# Side-chain changes in a minibinder for a DUSAM domain-containing protein

The target is a DUSAM domain-containing protein from Archangiaceae.

Target sequence: MRALLRRTAPTAAINEAETEEALKSPEGAEALMGMVLSRFRESARRFLNSMYRMTSLRDSGDIEGACQQMCDVLAVEVVPRFRQAAEEQLKGLK

Starting binder sequence: MKKRFEDYSEPERQLMKVMVPQLKPFVGVTEIIRLFLKAFAKGSDSALKLHPDAYEIILRLVKED

Modelled complex:
Amino acid sequence: MRALLRRTAPTAAINEAETEEALKSPEGAEALMGMVLSRFRESARRFLNSMYRMTSLRDSGDIEGACQQMCDVLAVEVVPRFRQAAEEQLKGLK
Amino acid sequence: MKKRFEDYSEPERQLMKVMVPQLKPFVGVTEIIRLFLKAFAKGSDSALKLHPDAYEIILRLVKED
Repeated sequence: MRALLRRTAPTAAINEAETEEALKSPEGAEALMGMVLSRFRESARRFLNSMYRMTSLRDSGDIEGACQQMCDVLAVEVVPRFRQAAEEQLKGLK
Repeated sequence: MKKRFEDYSEPERQLMKVMVPQLKPFVGVTEIIRLFLKAFAKGSDSALKLHPDAYEIILRLVKED
């Protein structure tokens, strides 16, 4: 559990200090796992909603508006894989 | 009738492609992945719901490492 949390917490933008504090107890470790998964859910919800807006705008011919939807994700997203996903969508809109 | 990966909308398919590598480190803790997918589907608004078959697809891809 501990090694997994140390490996995955950065992928949820949780820093080392927060990780090590949580790992001081079994209860803290369980809470950290919940936080990691909750952040994935938050990022997933943001990305999915932005993708629905982007694809609707793109399909109606508004490519600039579609690009803006992905740019809006990048303005607030800190989870690396979700940032990368938004960047890849922008590249596909050209 | 089961909904296949290809039957999901483009936004849903792109989300699943991001979630597979994000959840892959949890492959040794299958129950945690199931709890995540269950909470995501139940706690999501209508735009975030995944069909039950998506759980199996994501779990299979995570386990194929």

All structures and binding outcomes here are computed predictions, not measurements.

## Round 1: leucine in place of Glu12

The Leu12 variant is predicted to bind far less avidly than the baseline, initially the starting binder. Glu12, in the binder's first helix, only grazes target Leu48 and Tyr52. The variant cannot be placed reliably on the target, and such light contacts do not explain the loss.

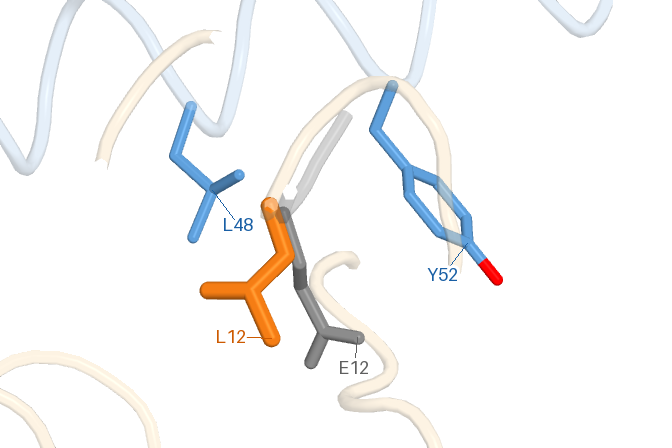
Leucine in place of Glu12 near target Leu48 and Tyr52, with the old side chain gray, the new one orange and target residues blue. Throughout, dashed lines are the polar contacts of just the one model drawn; the text goes by what most predictions agree on, which may be fewer bonds.

## Round 2: phenylalanine in place of Leu15 and Gln22, asparagine in place of Ser44, alanine in place of Asp45

These changes yield a binder predicted to grip less firmly than the baseline. Leu15 nestles among target Ala44, Phe47, Leu48 and Phe82, whereas Phe15 misses both aromatic rings. Phe22 adds nonpolar contacts but forfeits the hydrogen bond to target Thr11's backbone. Either loss could matter, while binder positions 44 and 45 hardly reach the target.

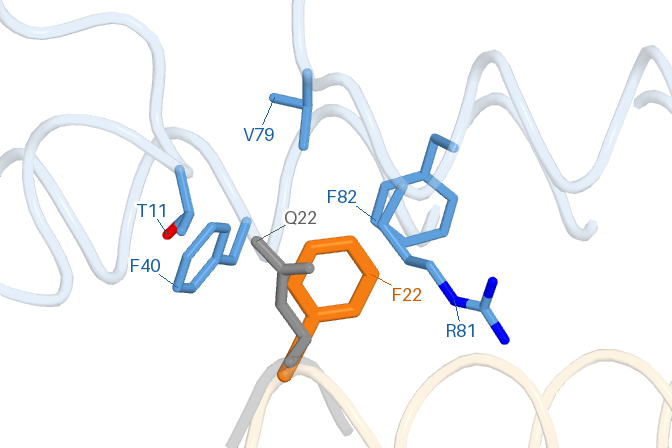
Phenylalanine in place of Gln22, with target Thr11, Phe40, Val79, Arg81 and Phe82.

## Round 3: serine in place of Phe26, valine in place of Ile32, tyrosine in place of Phe40, leucine in place of Ala47

The binder is now expected to bind far less readily, and its position is uncertain. In the baseline, Phe26 in the loop between the helices covers target Leu4, Thr8, Met33, Leu37 and Phe40, and Ile32 shares that patch. Shrinking both plausibly uncovers nonpolar surface, although no change is isolated.

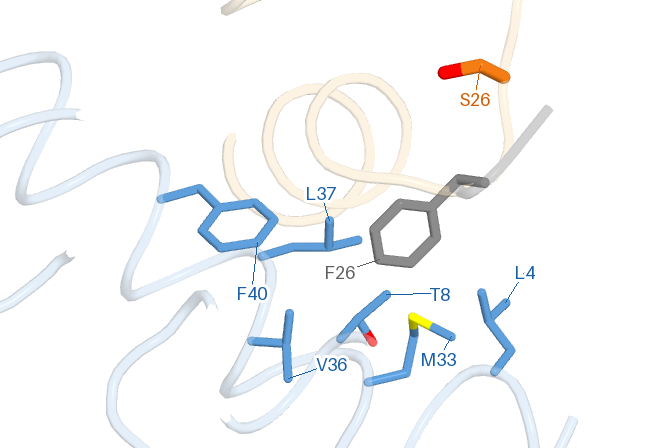
Serine in place of Phe26, overlaid on the earlier pose beside target Leu4, Thr8, Met33, Leu37 and Phe40.

## Round 4: glutamate in place of Pro21 and Leu48

The modelled interface after these changes is plausibly far less stable, with no dependable arrangement predicted. Pro21 rests against target Arg81, and binder Leu48 skims target Arg45, Leu48 and Asn49. Nearby arginines evidently do not guarantee that an acid will help.

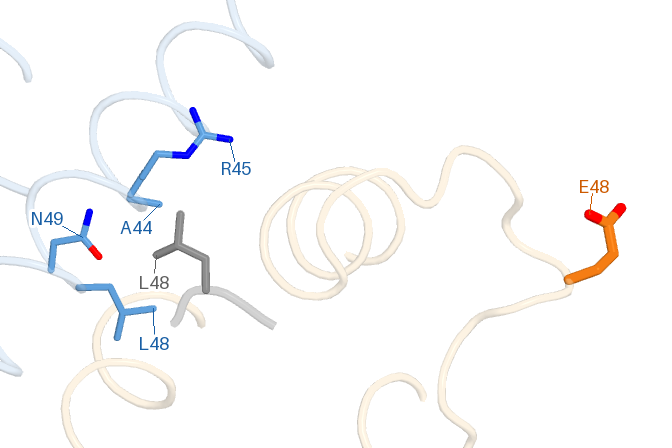
Glutamate in place of binder Leu48, overlaid on the earlier pose beside target Arg45, Leu48 and Asn49.

## Round 5: serine in place of Pro21, aspartate in place of Val29

This variant is predicted to bind more avidly and becomes the baseline. Ser21 hydrogen-bonds to target Arg81 through both backbone and side chain, where proline only lay alongside. In the loop, Asp29 trades a faint contact with target Leu4 for a salt bridge to Arg7. Both suit the target's positive charges, but they arrive together and the binder shifts, so neither takes sole credit.

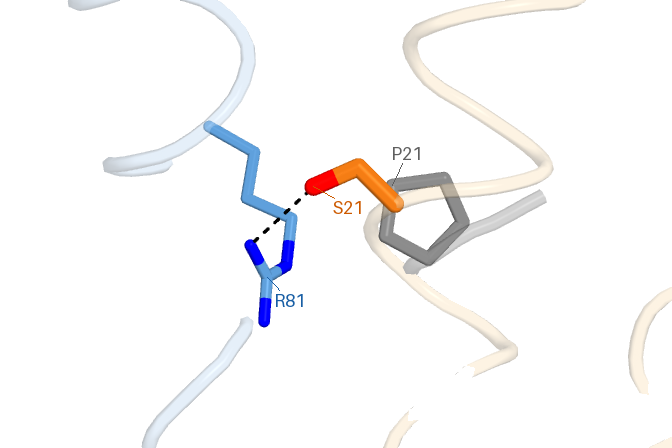
Serine in place of Pro21, with target Arg81.

## Round 6: threonine in place of Ala47

Threonine yields a binder predicted to grip about as firmly as the baseline, which is kept. Both side chains merely brush target Leu48 and Asn49 from the second helix, suggesting a tolerant edge position.

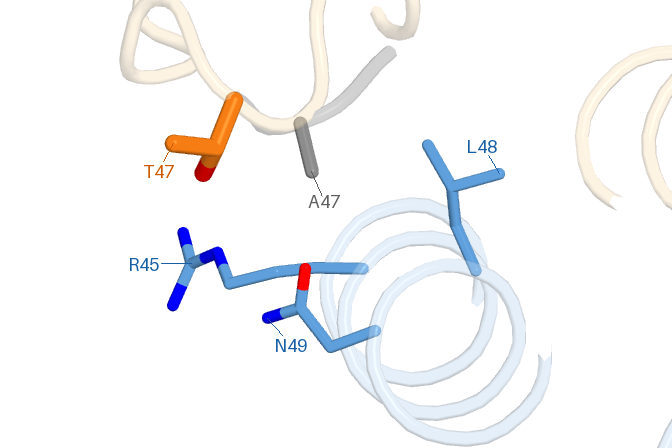
Threonine in place of Ala47, with target Arg45, Leu48 and Asn49.

## Round 7: aspartate in place of Glu10

With Asp10, the binder is expected to bind much as before, and Glu10 stays. The shorter acid loses contact with target Thr55 but preserves the salt bridge to Arg58, so charge seems to matter more than length.

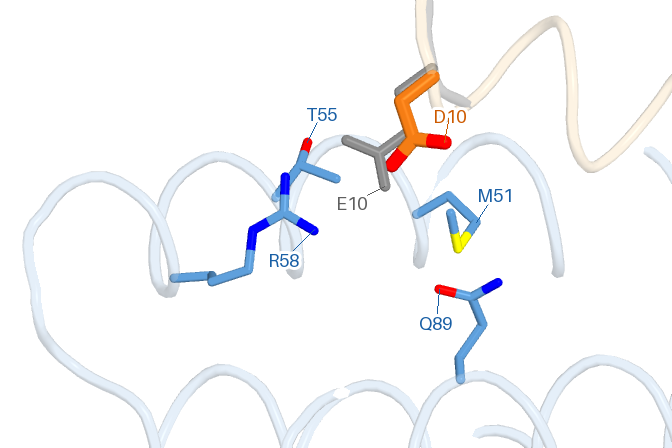
Aspartate in place of Glu10, with target Thr55 and Arg58.

## Round 8: tyrosine in place of Phe26, alanine in place of Ser44, phenylalanine in place of Leu48, lysine in place of Leu50

The resulting interface is predicted to be more stable, and all four changes enter the baseline. Tyr26 keeps an aromatic ring against target Arg7 and Thr8 and also reaches Leu4. Binder Ala44 grazes the target, Lys50 stays clear, and Phe48 gives up leucine's contacts with target Arg41 and Ala44. Binder Leu15 regains target Phe47, lost in round 5. The benefit cannot be assigned to one change.

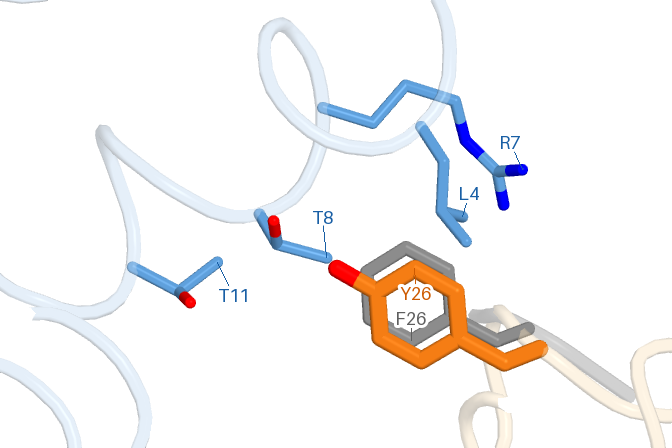
Tyrosine in place of Phe26, with target Leu4, Arg7, Thr8 and Thr11.

## Round 9: asparagine in place of Leu15, isoleucine in place of Val18

This variant is expected to bind far less avidly than the baseline. Asn15 retains only target Leu48 from leucine's hydrophobic pocket, while Ile18 extends valine's reach to target Phe47 and Ala85. A polar amide in that pocket is the likelier culprit, though it is not tested alone.

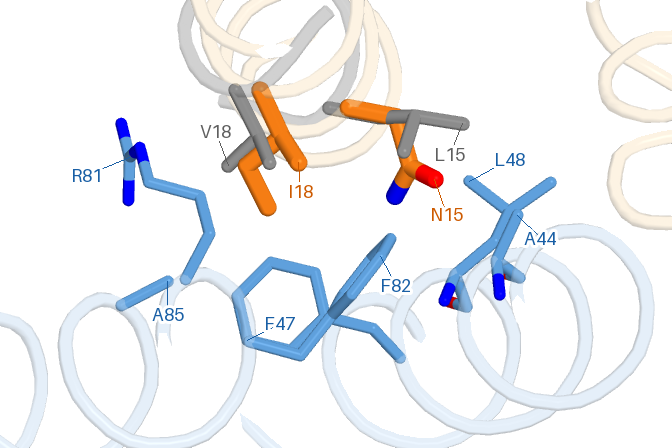
Asparagine in place of Leu15 and isoleucine in place of Val18, with target Ala44, Phe47, Leu48, Arg81, Phe82 and Ala85.

## Round 10: lysine in place of Ala41

Lysine yields a binder predicted to grip more firmly, and it joins the baseline. Neither residue at this second-helix position makes lasting contact with the target, so the effect is presumably indirect. Binder Tyr26 gains a hydrogen bond to target Arg7's backbone, Leu35 meets target Met33, and Ala39 meets target Arg41, although some other contacts lapse.

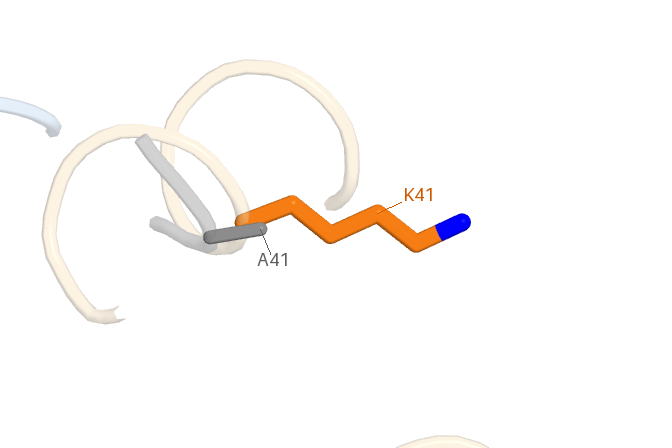
Lysine in place of Ala41, with no target residue close enough to draw.

## Round 11: asparagine in place of Tyr26

With Asn26, the binder is expected to bind less readily. Asparagine hydrogen-bonds to target Arg7 but no longer lies across Arg7 and Thr8, suggesting that a hydrogen bond cannot replace the ring's broad surface.

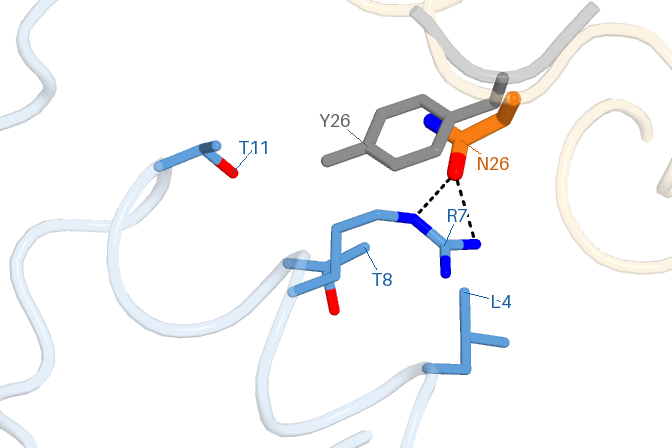
Asparagine in place of Tyr26, with target Arg7 and Thr8.

## Round 12: methionine in place of Gln22

The modelled interface after this change is plausibly less stable. Gln22, in the first helix, hydrogen-bonds to target Thr11 and Arg81 while leaning on target Phe40. Methionine adds contact with Phe82 but loses those bonds, and binder Ser21 loses its backbone bond to Arg81. The added nonpolar contact apparently does not compensate.

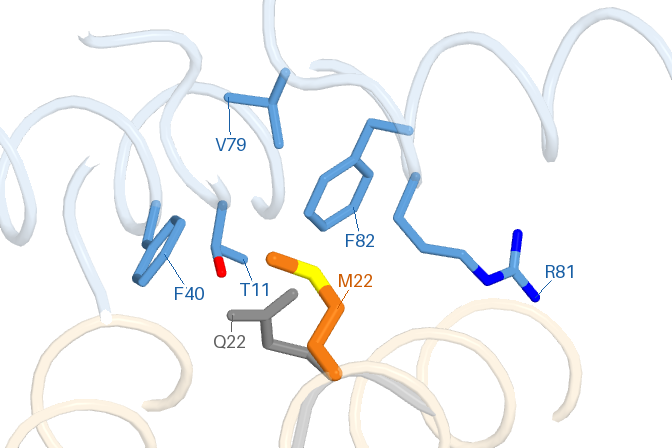
Methionine in place of Gln22, with target Thr11, Phe40, Arg81 and Phe82.

## Round 13: glutamine in place of Tyr26

The Gln26 variant is predicted to bind far less avidly than the baseline. Like asparagine, it hydrogen-bonds to target Arg7 without covering Arg7 and Thr8, again pointing to the ring's value. The contacts do not clearly explain the larger penalty.

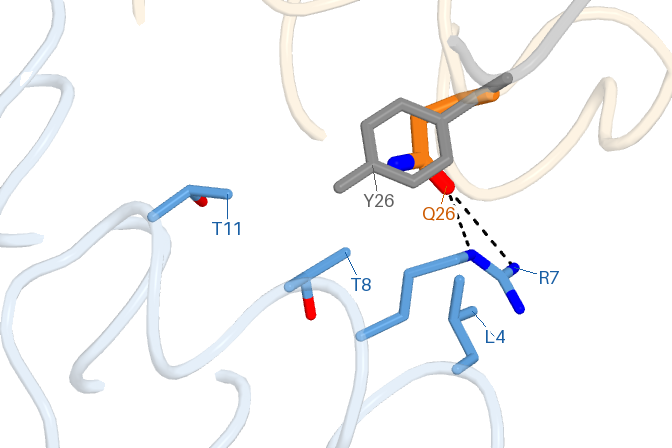
Glutamine in place of Tyr26, with target Arg7 and Thr8.

## Round 14: alanine in place of Glu12, phenylalanine in place of Pro25, asparagine in place of Ala39, aspartate in place of Gly43

These changes yield a binder predicted to grip far less firmly. Asn39 hydrogen-bonds to target Leu37's backbone, Asp43 forms a salt bridge with Arg41, and Phe25 meets Arg7 and Thr11. However, Ala12 lacks the hydrogen bond that Glu12 now makes to target Tyr52, and binder Ser21 and Tyr26 also lose hydrogen bonds. The new contacts may come at the expense of more valuable ones.

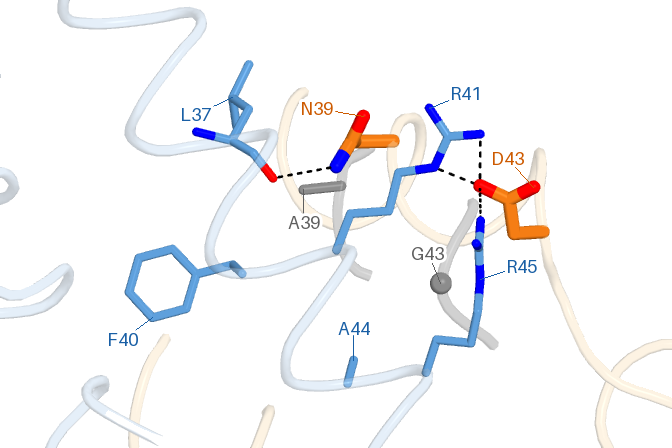
Asparagine in place of Ala39 and aspartate in place of Gly43, with target Leu37 and Arg41.

## Round 15: asparagine in place of Gln22

With Asn22, the binder is expected to bind far less readily. The shorter amide still touches target Arg81 but loses both glutamine's hydrogen bonds and its contact with target Phe40. As methionine keeps the latter and costs less, this site seems to need reach as well as polarity.

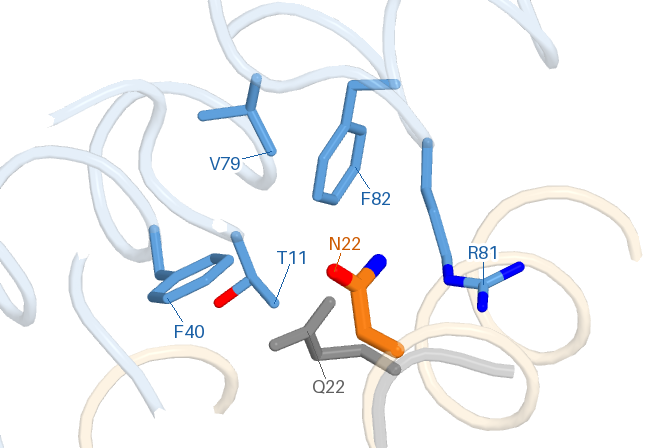
Asparagine in place of Gln22, with target Thr11, Phe40 and Arg81.

## Round 16: methionine in place of Gln22, glutamate in place of Lys42

This interface is computed to be less stable than the baseline's. Glu42 keeps lysine's backbone hydrogen bond to target Arg45 and adds a salt bridge to Arg41. That pairing does not appear to offset the hydrogen bonds Met22 again forfeits.

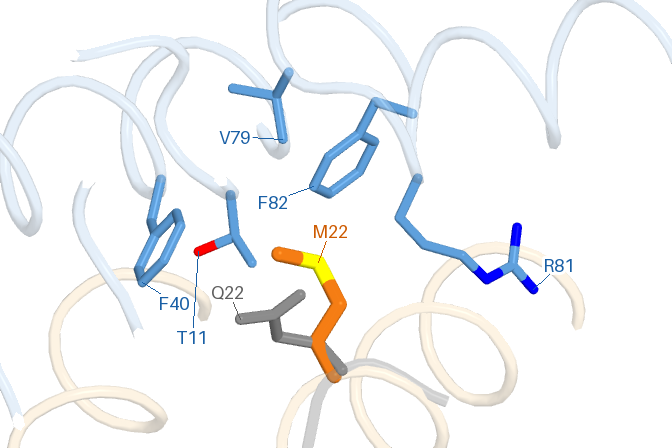
Methionine in place of Gln22, with target Thr11, Phe40, Arg81 and Phe82.

## Round 17: proline in place of Ser9, methionine in place of Gln22

This variant is predicted to bind less avidly than the baseline. Ser9, just before the first helix, brushes target Tyr52, whereas proline stays clear. The outcome resembles that of Met22 alone, so the missing glutamine probably accounts for it.

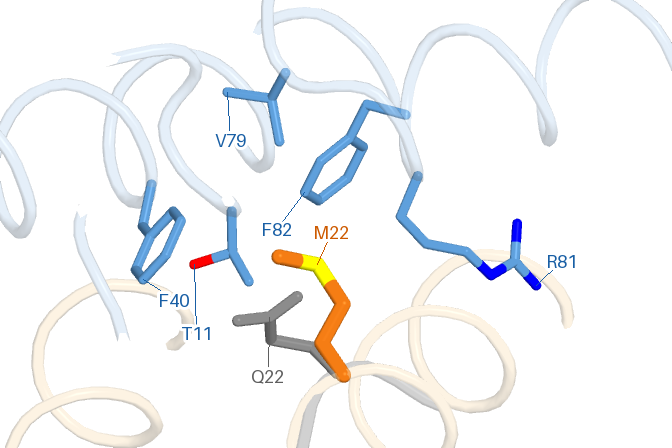
Methionine in place of Gln22, with target Thr11, Phe40, Arg81 and Phe82.

## Round 18: isoleucine in place of Pro11, valine in place of Leu35

These changes yield a binder predicted to grip far less firmly. Ile11 retains proline's partners, target Met51, Tyr52 and Thr55, but neighboring binder Glu12 loses its bond to Tyr52. The shorter Val35 keeps target Leu37 and misses Met33. Either a disturbed helix start or thinner hydrophobic cover could be responsible.

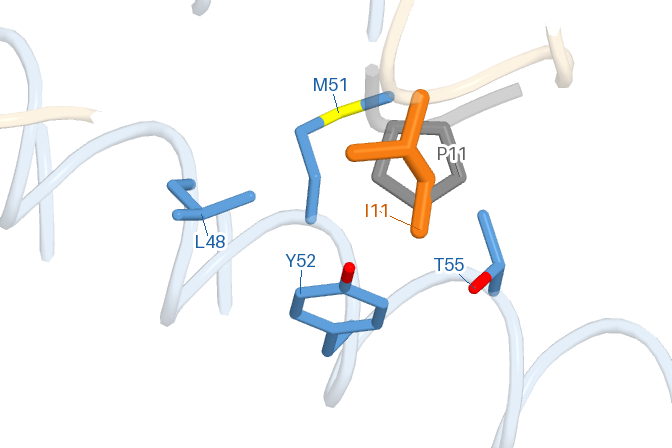
Isoleucine in place of Pro11, with target Met51, Tyr52 and Thr55.

## Round 19: glutamine in place of Glu12, glutamate in place of Val18 and Asp45, histidine in place of Phe36

The binder is now expected to bind far less readily. Glu18 brings charge against target Phe47 and Phe82, close to the like-charged Glu88. His36 keeps target Phe40 but loses Thr8 and Val36, Gln12 lacks the bond to target Tyr52, and Glu45 stays clear. Several of these effects may contribute.

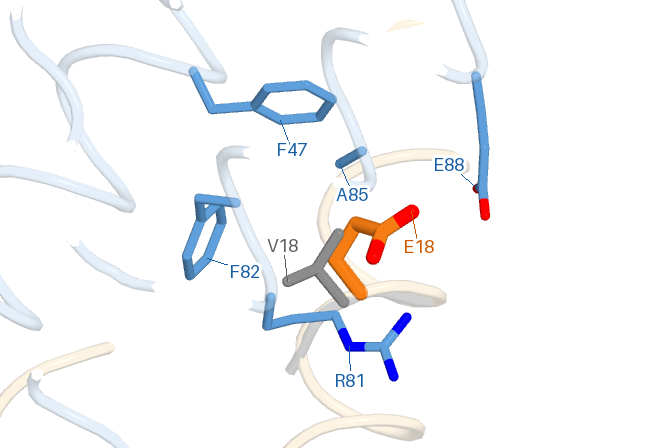
Glutamate in place of Val18, with target Phe47, Phe82 and Glu88.

## The final design

The best design is the baseline from round 10, carrying Ser21, Tyr26, Asp29, Lys41, Ala44, Phe48 and Lys50. It is predicted to bind far better than the starting binder, through a confidently modelled interface.

Final binder sequence: MKKRFEDYSEPERQLMKVMVSQLKPYVGDTEIIRLFLKAFKKGADSAFKKHPDAYEIILRLVKED

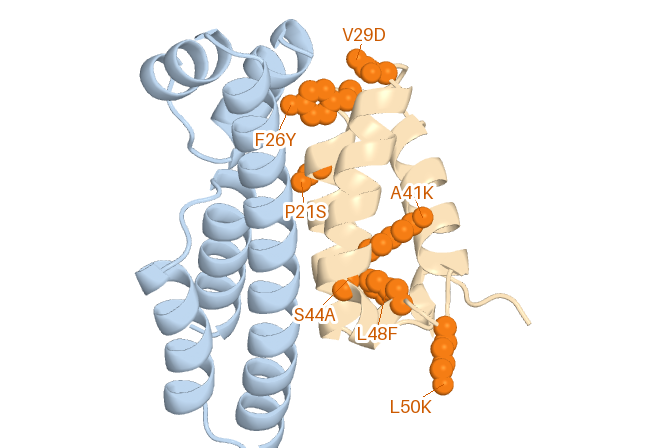
The final complex, with the target pale blue, the binder pale orange and side chains that differ from the start as orange spheres.

## What this target wants from a binder

The predictions favor a hydrophobic center. Binder Leu15 and Val18 occupy the surface around target Phe47 and Phe82, Pro11 sits against target Met51 and Tyr52, and Ile32, Leu35, Phe36 and Phe40 supply nonpolar contacts from the second helix. Support for these positions comes from combined changes and modelled contacts.

Single changes most clearly favor glutamine at binder position 22, bridging target Thr11 and Arg81, and tyrosine over an amide at 26. They also favor glutamate at 12 and lysine at 41, for less evident reasons. Around the rim, the favored partners for target arginines are either acid at binder position 10 for Arg58 and, as a pair, Ser21 for Arg81 and Asp29 for Arg7.

The predictions argue against polar or charged side chains in the hydrophobic center, smaller residues at 26, 32 and 35, and extra contacts gained at the cost of the existing hydrogen bonds.